Interviewer: The starting design is a nanobody against a bacterial HicB-like antitoxin domain-containing protein.

Target sequence: MLYPVHIEPGDATHAHGITVPDFPGCFSAADDWSEIPGKVQEVAEAHFADGEPMPGPSDLQRWVESRQYEGGFWLLVDIDRSRGSID

Starting nanobody: EVQLLESGGGEVQPGGSLRLSCAASGSTSESFFPSWYRQAPGKQREWVSTILAKGTTYYAESVKGRFTISRDNAKNTLYLQMSSLRAEDTAVYYCARQPVGRRSSPGPQIYWGQGTLVTVKP

Co-folded model of the target and the binder:
């Protein structure tokens, strides 16, 4: 499913910041832009590792009006919810 | 390796304020997500606030507008200013630091403090 993901671009001394607003407290980072989808999947799986149900995505419109996301930009990233059930 | 120590908890009346501190030792990197969490009796630990490396702050909806996260990098200390406190803010408050690899990084290894109790008397 596609989730809105907020990106705070990094710089010479900072990784790119990754926030998944549908998952409160879910933050990650990437050194390269190309790592972002993989980091998003990884952190989503870790965030719900205890079997807590993963909420569905909100419409991006919900977040674009929030002042705490004014900087940076948005991506829609596919998160495979079935991968969180590893045995 | 990082060790975290919270302080500043105590009893307060509704509408009151407290300032929590979290001193970190063993880390000189700013590659962590400094965060506050809390756990009320009988409830799951919940996220409260995080400050990103470049200074952007995020808050849970239940505390937004009442709590302010900040840090002093020279003292390696994280703060949570709490105001307009309510009975439902009663919890043990934990500071946490989650690594963020500038060079890779990994697995979700979160370093936790031992917690400081905040009691808002009804």
């Amino acid at each position: 499913m596609l989730y809105p993901v907020h990106i705070e671009p990094g710089d010479a001394t900072h990784a790119h910041g990754i926030t998944v607003p549908d998952f409160p407290g879910c933050f990650s980072a990437a050194d390269d832009w190309s790592e972002i989808p993989g980091k998003v999947q990884e952190v989503a799986e870790a965030h719900f590792a205890d079997g807590e149900p993963m909420p569905g995505p909100s419409d991006l419109q919900r977040w674009v009006e929030s002042r705490q996301y004014e900087g940076g930009f948005w991506l829609l990233v596919d998160i495979d919810r079935s991968r969180g059930s590893i045995d | 390796e990082v060790q975290l120590l919270e302080s500043g908890g105590g009893e307060v009346q509704p509408g009151g304020s407290l300032r929590l501190s979290c001193a970190a030792s063993g880390s000189t990197s700013e590659s962590f997500f400094p965060s506050w969490y809390r756990q009320a009796p009988g409830k799951q630990r919940e996220w409260v606030s995080t400050i990103l490396a470049k200074g952007t702050t995020y808050y849970a909806e239940s505390v937004k507008g009442r709590f302010t996260i900040s840090r002093d990098n020279a003292k390696n200390t994280l703060y949570l200013q709490m105001s307009s406190l309510r009975a439902e803010d009663t919890a043990v408050y934990y500071c946490a630091r989650q690594p963020v690899g500038r060079r890779s990084s990994p697995g979700p290894q979160i370093y936790w403090g031992q917690g400081t109790l905040v009691t808002v008397k009804p």

How does it sit?

Designer: Binder residues F33 in CDR1, W47 in the framework, and T50, L52 and Y58 in CDR2 gather around the target's F27, on a strand. CDR2 also reaches target E8, P9, H14, Q68 and Y69, while CDR3 meets A29 and D31. Numbering runs sequentially along each chain, not by an antibody scheme. All structures and binding effects here come from computation, not measurement.

Interviewer: What does K54R do in the binder's CDR2?

Designer: It is predicted to be neutral, so lysine stays. Both side chains hydrogen-bond to the backbone of target P9 and lie against H14, but arginine gives up the contact with E8. As the pose shifts, binder A53 leaves target H14 and binder K64 gains a hydrogen bond to target S66, so gains and losses may cancel.

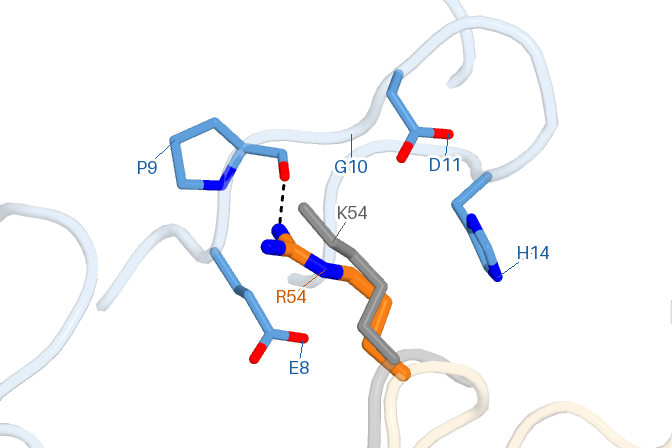
K54R near target E8, P9 and H14, with the old side chain gray, the new one orange and target residues blue. Here and below, any dashes link polar atoms that lie close in one sampled model; the discussion ignores those that don't recur across predictions.

Interviewer: And removing that side chain with K54G?

Designer: Computed binding holds about level, and the mutation is not kept. Lysine's contacts with target E8, P9 and H14 give way to a hydrogen bond from the glycine backbone to E8. That bond, made in a shifted pose, may compensate.

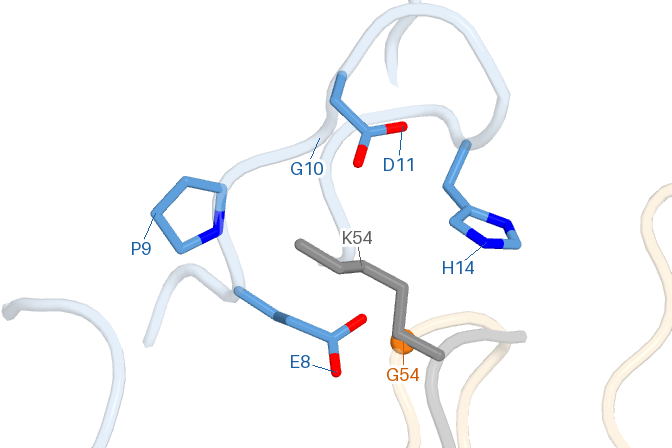
K54G beside target E8, P9 and H14.

Interviewer: What about R102K in CDR3?

Designer: The prediction is essentially unchanged, leaving the starting design as the running best. Arginine forms a salt bridge with target D31, whereas lysine finds no lasting partner. That suggests the bridge contributes little.

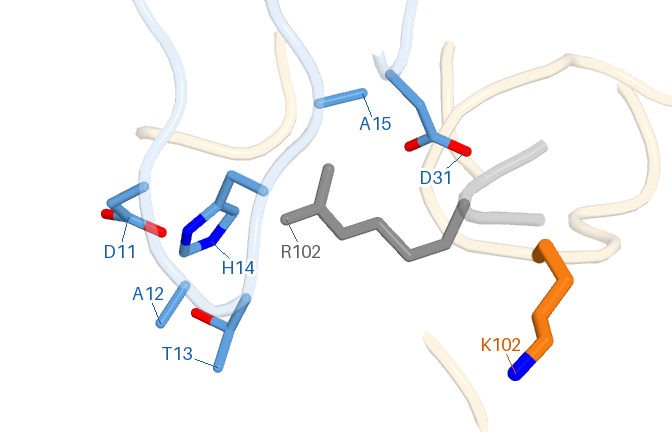
R102K with target D31 and the stretch from D11 to A15.

Interviewer: How does T56N fare in CDR2?

Designer: It too is predicted to be neutral and is set aside. Asparagine hydrogen-bonds to target E8 as threonine does, and also rests against it. One small polar group seems to substitute for the other.

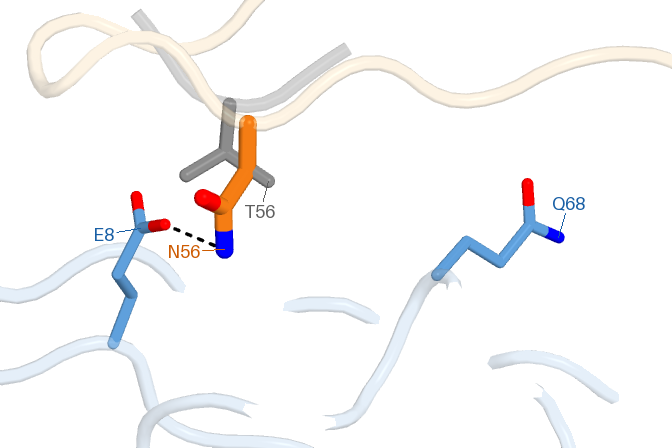
T56N near target E8 and Q68.

Interviewer: And its neighbor, with T57S?

Designer: This mutant comes out ahead in the prediction and becomes the running best. Either residue only grazes target Q68, but the pose shifts. The backbones of binder G55 and T56 gain hydrogen bonds to target E8, binder L52 meets target G17, and binder Y58 leaves Q68. Removing threonine's methyl group may let the loop settle differently.

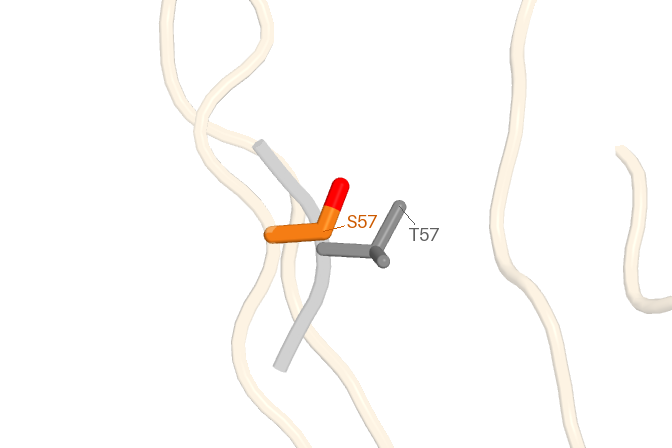
T57S, with no target residue close enough to be drawn.

Interviewer: What happens with a larger ring in CDR1, F33W?

Designer: Computed binding goes down. Tryptophan keeps phenylalanine's contacts with target F27 and S28 and adds A29. However, binder K54 and G55 lose their backbone hydrogen bonds to target E8, and binder L52 leaves G17. The extra bulk may disturb the seating of CDR2.

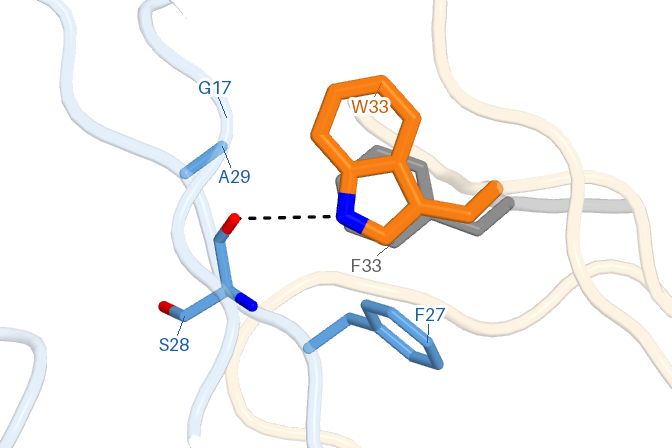
F33W beside target F27, S28 and A29.

Interviewer: And Q98Y in CDR3?

Designer: It is predicted to impair binding. Glutamine hydrogen-bonds to the backbone of target G25, which tyrosine merely brushes, probably because its rigid ring cannot place a donor in the same spot. Binder L52 and K54 also lose interactions with target E8.

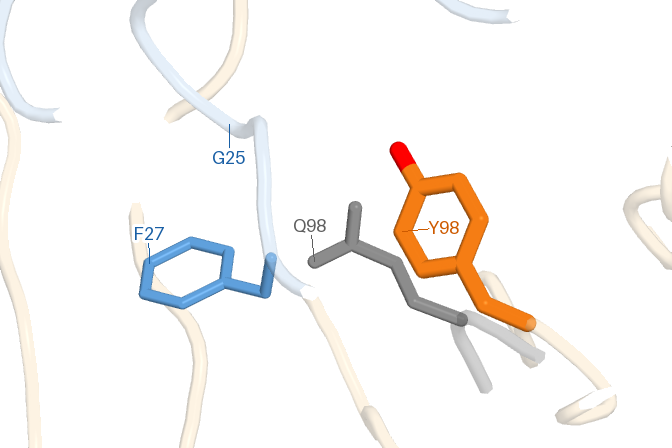
Q98Y near target G25 and F27.

Interviewer: Back at position 56, what does T56R do?

Designer: Computed binding goes up, and R56 joins S57 in the running best. Threonine's contacts are all with target E8. Arginine forms a salt bridge with E8, lies against H6, and hydrogen-bonds to the backbones of Q68 and E70. Its charge and reach, which threonine and asparagine lack, plausibly outweigh the contacts lost at binder L52, A53 and K54.

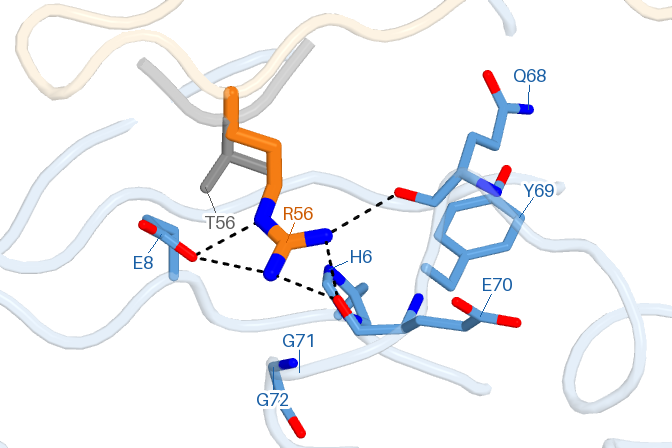
T56R among target H6, E8, Q68 and E70.

Interviewer: What about Y58F, which removes a hydroxyl?

Designer: That mutant comes out far behind in the prediction. The ring still meets target T19, F27 and Y69 and adds Q68, but loses both the hydrogen bond and the packing with H6. Binder L52 also leaves target E8, and binder K64 loses its bond to S66. The hydroxyl appears to anchor this region.

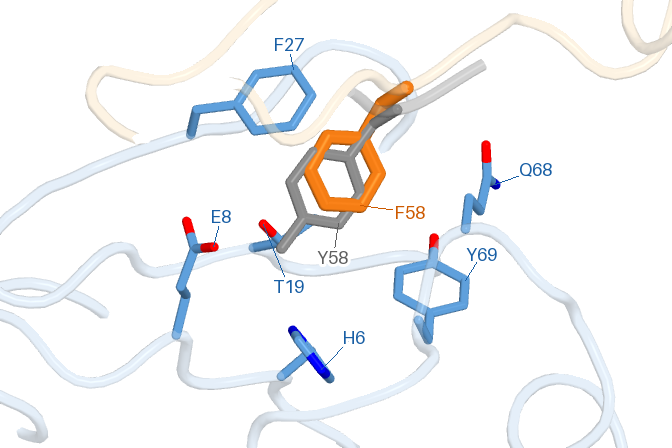
Y58F with target H6, T19, F27, Q68 and Y69.

Interviewer: How does K54R behave now that S57 and R56 are present?

Designer: Here it is predicted to be strongly deleterious. Arginine retains lysine's hydrogen bond to the target's P9 backbone, its salt bridge with D11 and its contact with H14, and adds E8. The contacts do not explain the drop, but a mutation that is neutral in one background evidently need not be in another.

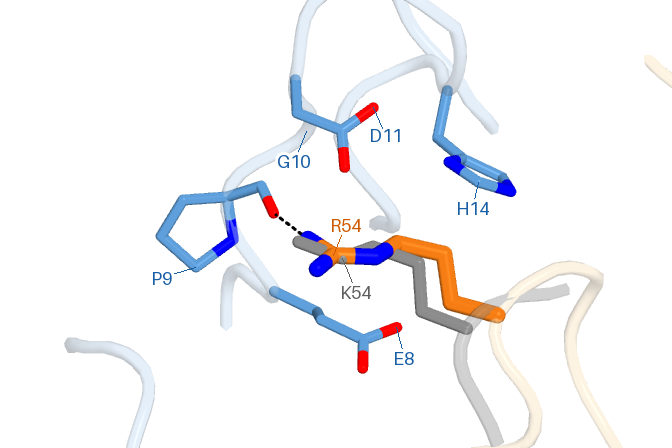
K54R alongside target E8, P9, D11 and H14.

Interviewer: What does a small polar residue do in CDR1, with F33N?

Designer: Computed binding falls sharply. Phenylalanine sits against target F27 and S28, which asparagine hardly reaches. The pose shifts, costing binder R56 its contact with target H6 and binder Y58 its hydrogen bond there. Together with F33W, this suggests a site that suits a hydrophobic ring of phenylalanine's size.

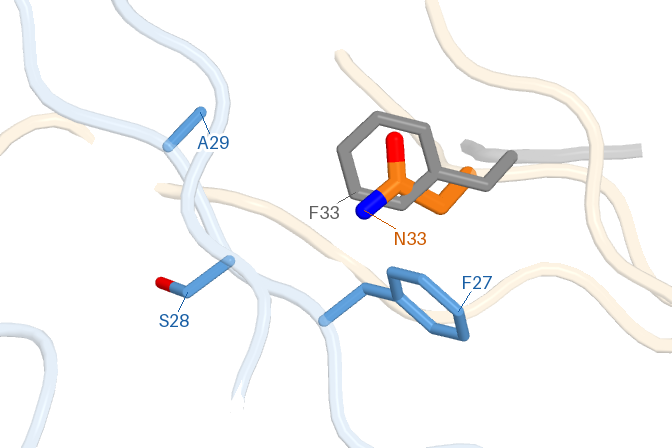
F33N next to target F27, S28 and A29.

Interviewer: And S57Y?

Designer: It comes out behind in the prediction. Like serine, tyrosine only skims target Q68, yet binder R56 and Y58 lose interactions with target H6, and binder L52 leaves E8. Since serine also outperforms threonine, a small residue here may help its neighbors sit well.

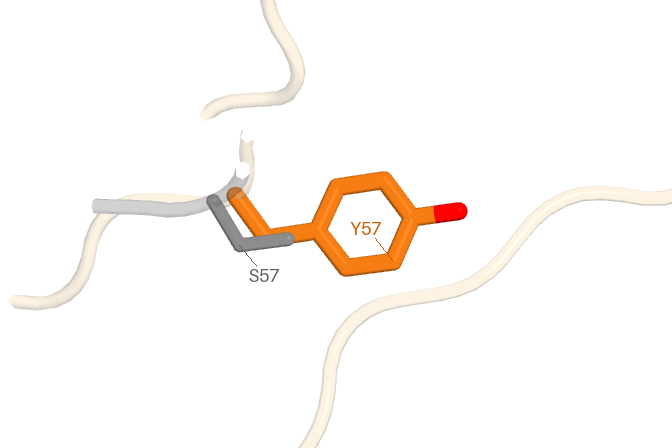
S57Y, with no target residue near enough to show.

Interviewer: What comes of Y58V?

Designer: It is predicted to impair binding severely. Valine touches target F27 and Q68 but gives up T19, Y69 and the hydrogen bond to H6. Binder R56 loses H6 as well. Both replacements at position 58 lack the hydroxyl, which supports the inference that this bond matters.

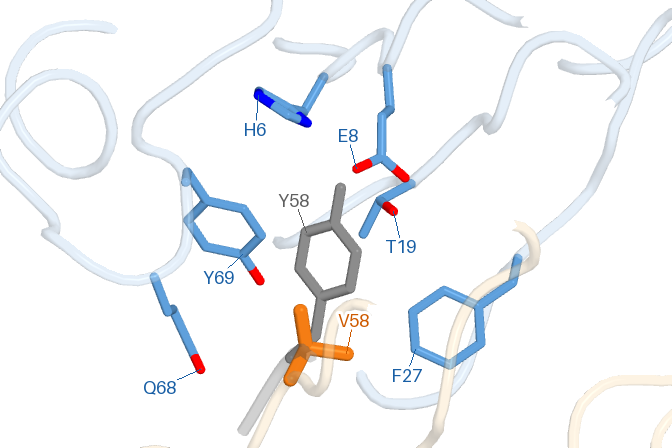
Y58V with target H6, T19, F27, Q68 and Y69.

Interviewer: How about exchanging isomers, with L52I?

Designer: The mutation is predicted to be deleterious. Leucine spans target E8 and F27, whereas isoleucine keeps only F27, and binder R56 comes away from target H6. Branching closer to the backbone may be a poorer fit for this space.

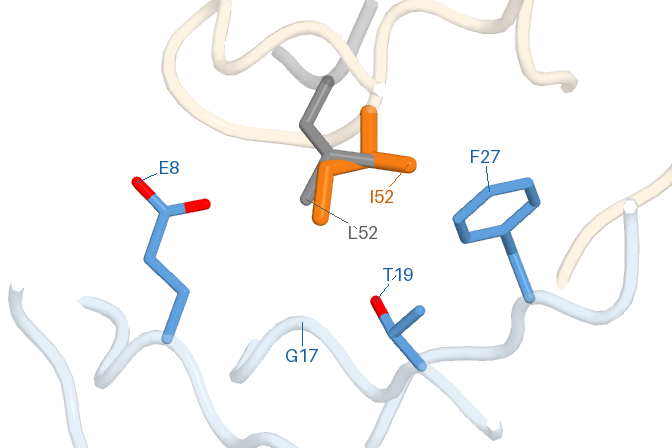
L52I near target E8, G17, T19 and F27.

Interviewer: What does G101M do in CDR3?

Designer: It is predicted to improve binding, and M101 is carried forward with R56 and S57. Glycine lies at the fringe of target F27 and S28, and methionine makes only glancing contact with K39. Such faint contacts leave the gain unexplained.

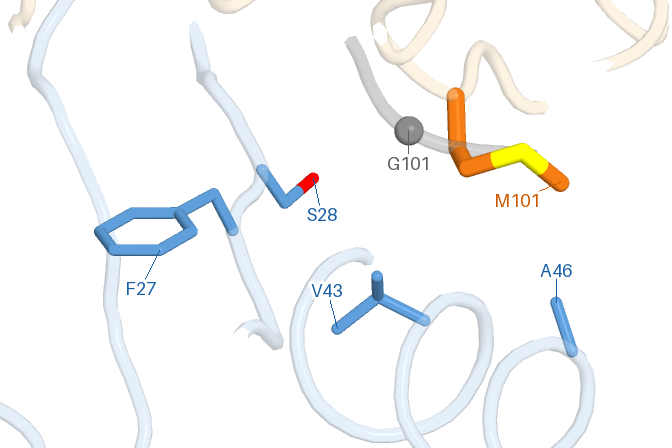
G101M with target F27, S28, V43 and A46.

Interviewer: And an aromatic residue at position 52, L52Y?

Designer: Computed binding goes down steeply. Tyrosine keeps target E8 and adds hydrogen bonds to the backbones of A15 and G17, but abandons F27. Binder R56 loses target H6, and binder K64 its bond to S66. Neither this residue nor isoleucine bridges E8 and F27, which may be leucine's advantage.

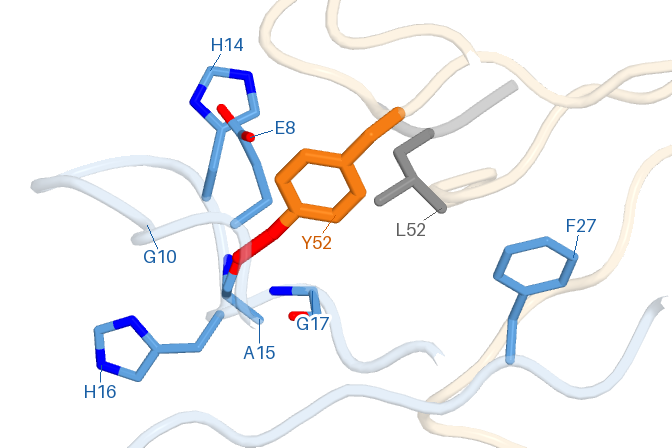
L52Y among target E8, A15, G17 and F27.

Interviewer: What about A53N next door?

Designer: The prediction puts it far behind the running best. Both alanine and asparagine have only marginal contact with target H14, so the contacts offer no explanation.

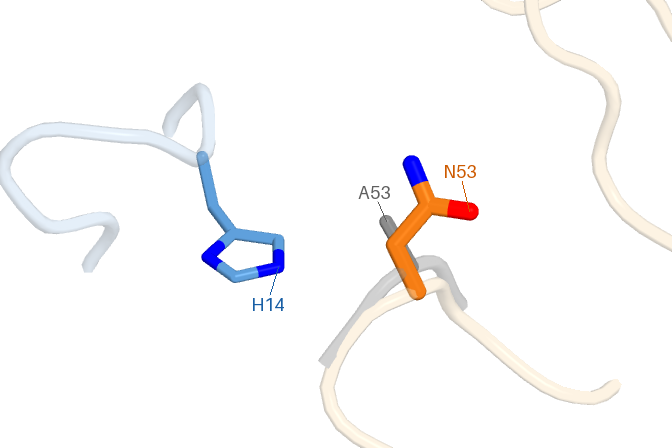
A53N beside target H14.

Interviewer: And Y59F?

Designer: It is predicted to be neutral, so tyrosine stays. This binder residue hydrogen-bonds to target Q68 through its own backbone, which phenylalanine does equally. Unlike the hydroxyl at position 58, this one seems dispensable.

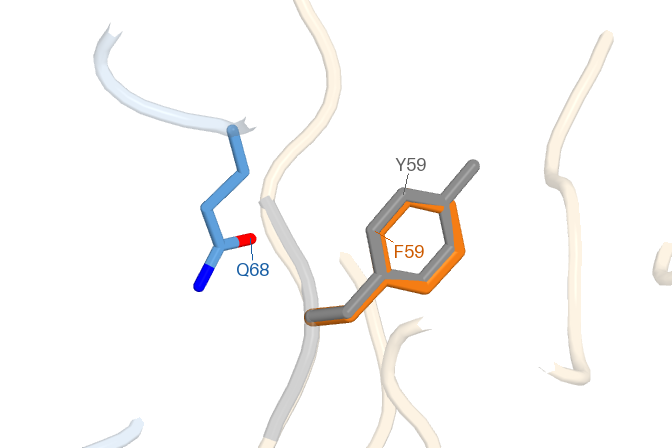
Y59F beside target Q68.

Interviewer: Which design is best overall?

Designer: The one carrying T56R, T57S and G101M. It comes out far ahead of the start in the prediction, and its interface is modelled with confidence.

Its sequence is: EVQLLESGGGEVQPGGSLRLSCAASGSTSESFFPSWYRQAPGKQREWVSTILAKGRSYYAESVKGRFTISRDNAKNTLYLQMSSLRAEDTAVYYCARQPVMRRSSPGPQIYWGQGTLVTVKP

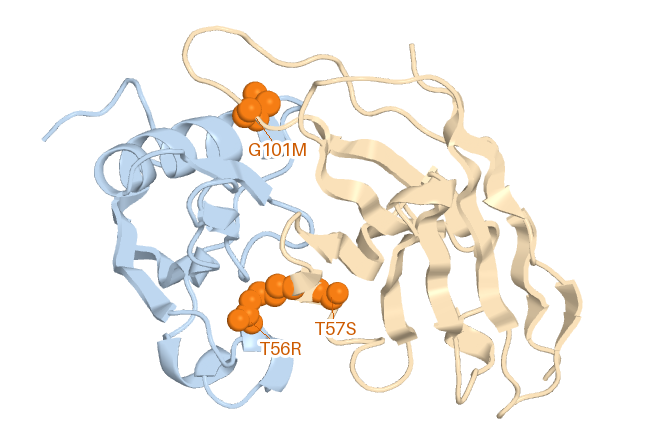
The whole final complex, with the target pale blue, the binder pale orange and the side chains changed by T56R, T57S and G101M as orange spheres.

Interviewer: So what does this target want from a binder?

Designer: The predictions favor a closely fitted, largely hydrophobic cluster around target F27, built from binder F33, W47, T50, L52 and Y58. Among the variants tried, they prefer phenylalanine at 33, leucine at 52 and tyrosine at 58, whose hydroxyl reaches target H6. Beside that cluster they favor polar partners: arginine at 56 for target E8 and the nearby backbone, lysine at 54 for P9 and D11, and glutamine at 98 for G25. Small residues suit binder positions 53 and 57, and methionine suits 101 for unclear reasons.

They disfavor resizing the binder's F33, reshaping L52, removing the Y58 hydroxyl, enlarging A53 or S57, and putting tyrosine at 98. Arginine at 54 is also one to avoid once R56 and S57 are in place. A new local contact is no guarantee of better predicted binding, especially when it costs the existing ones with target H6, E8 and F27.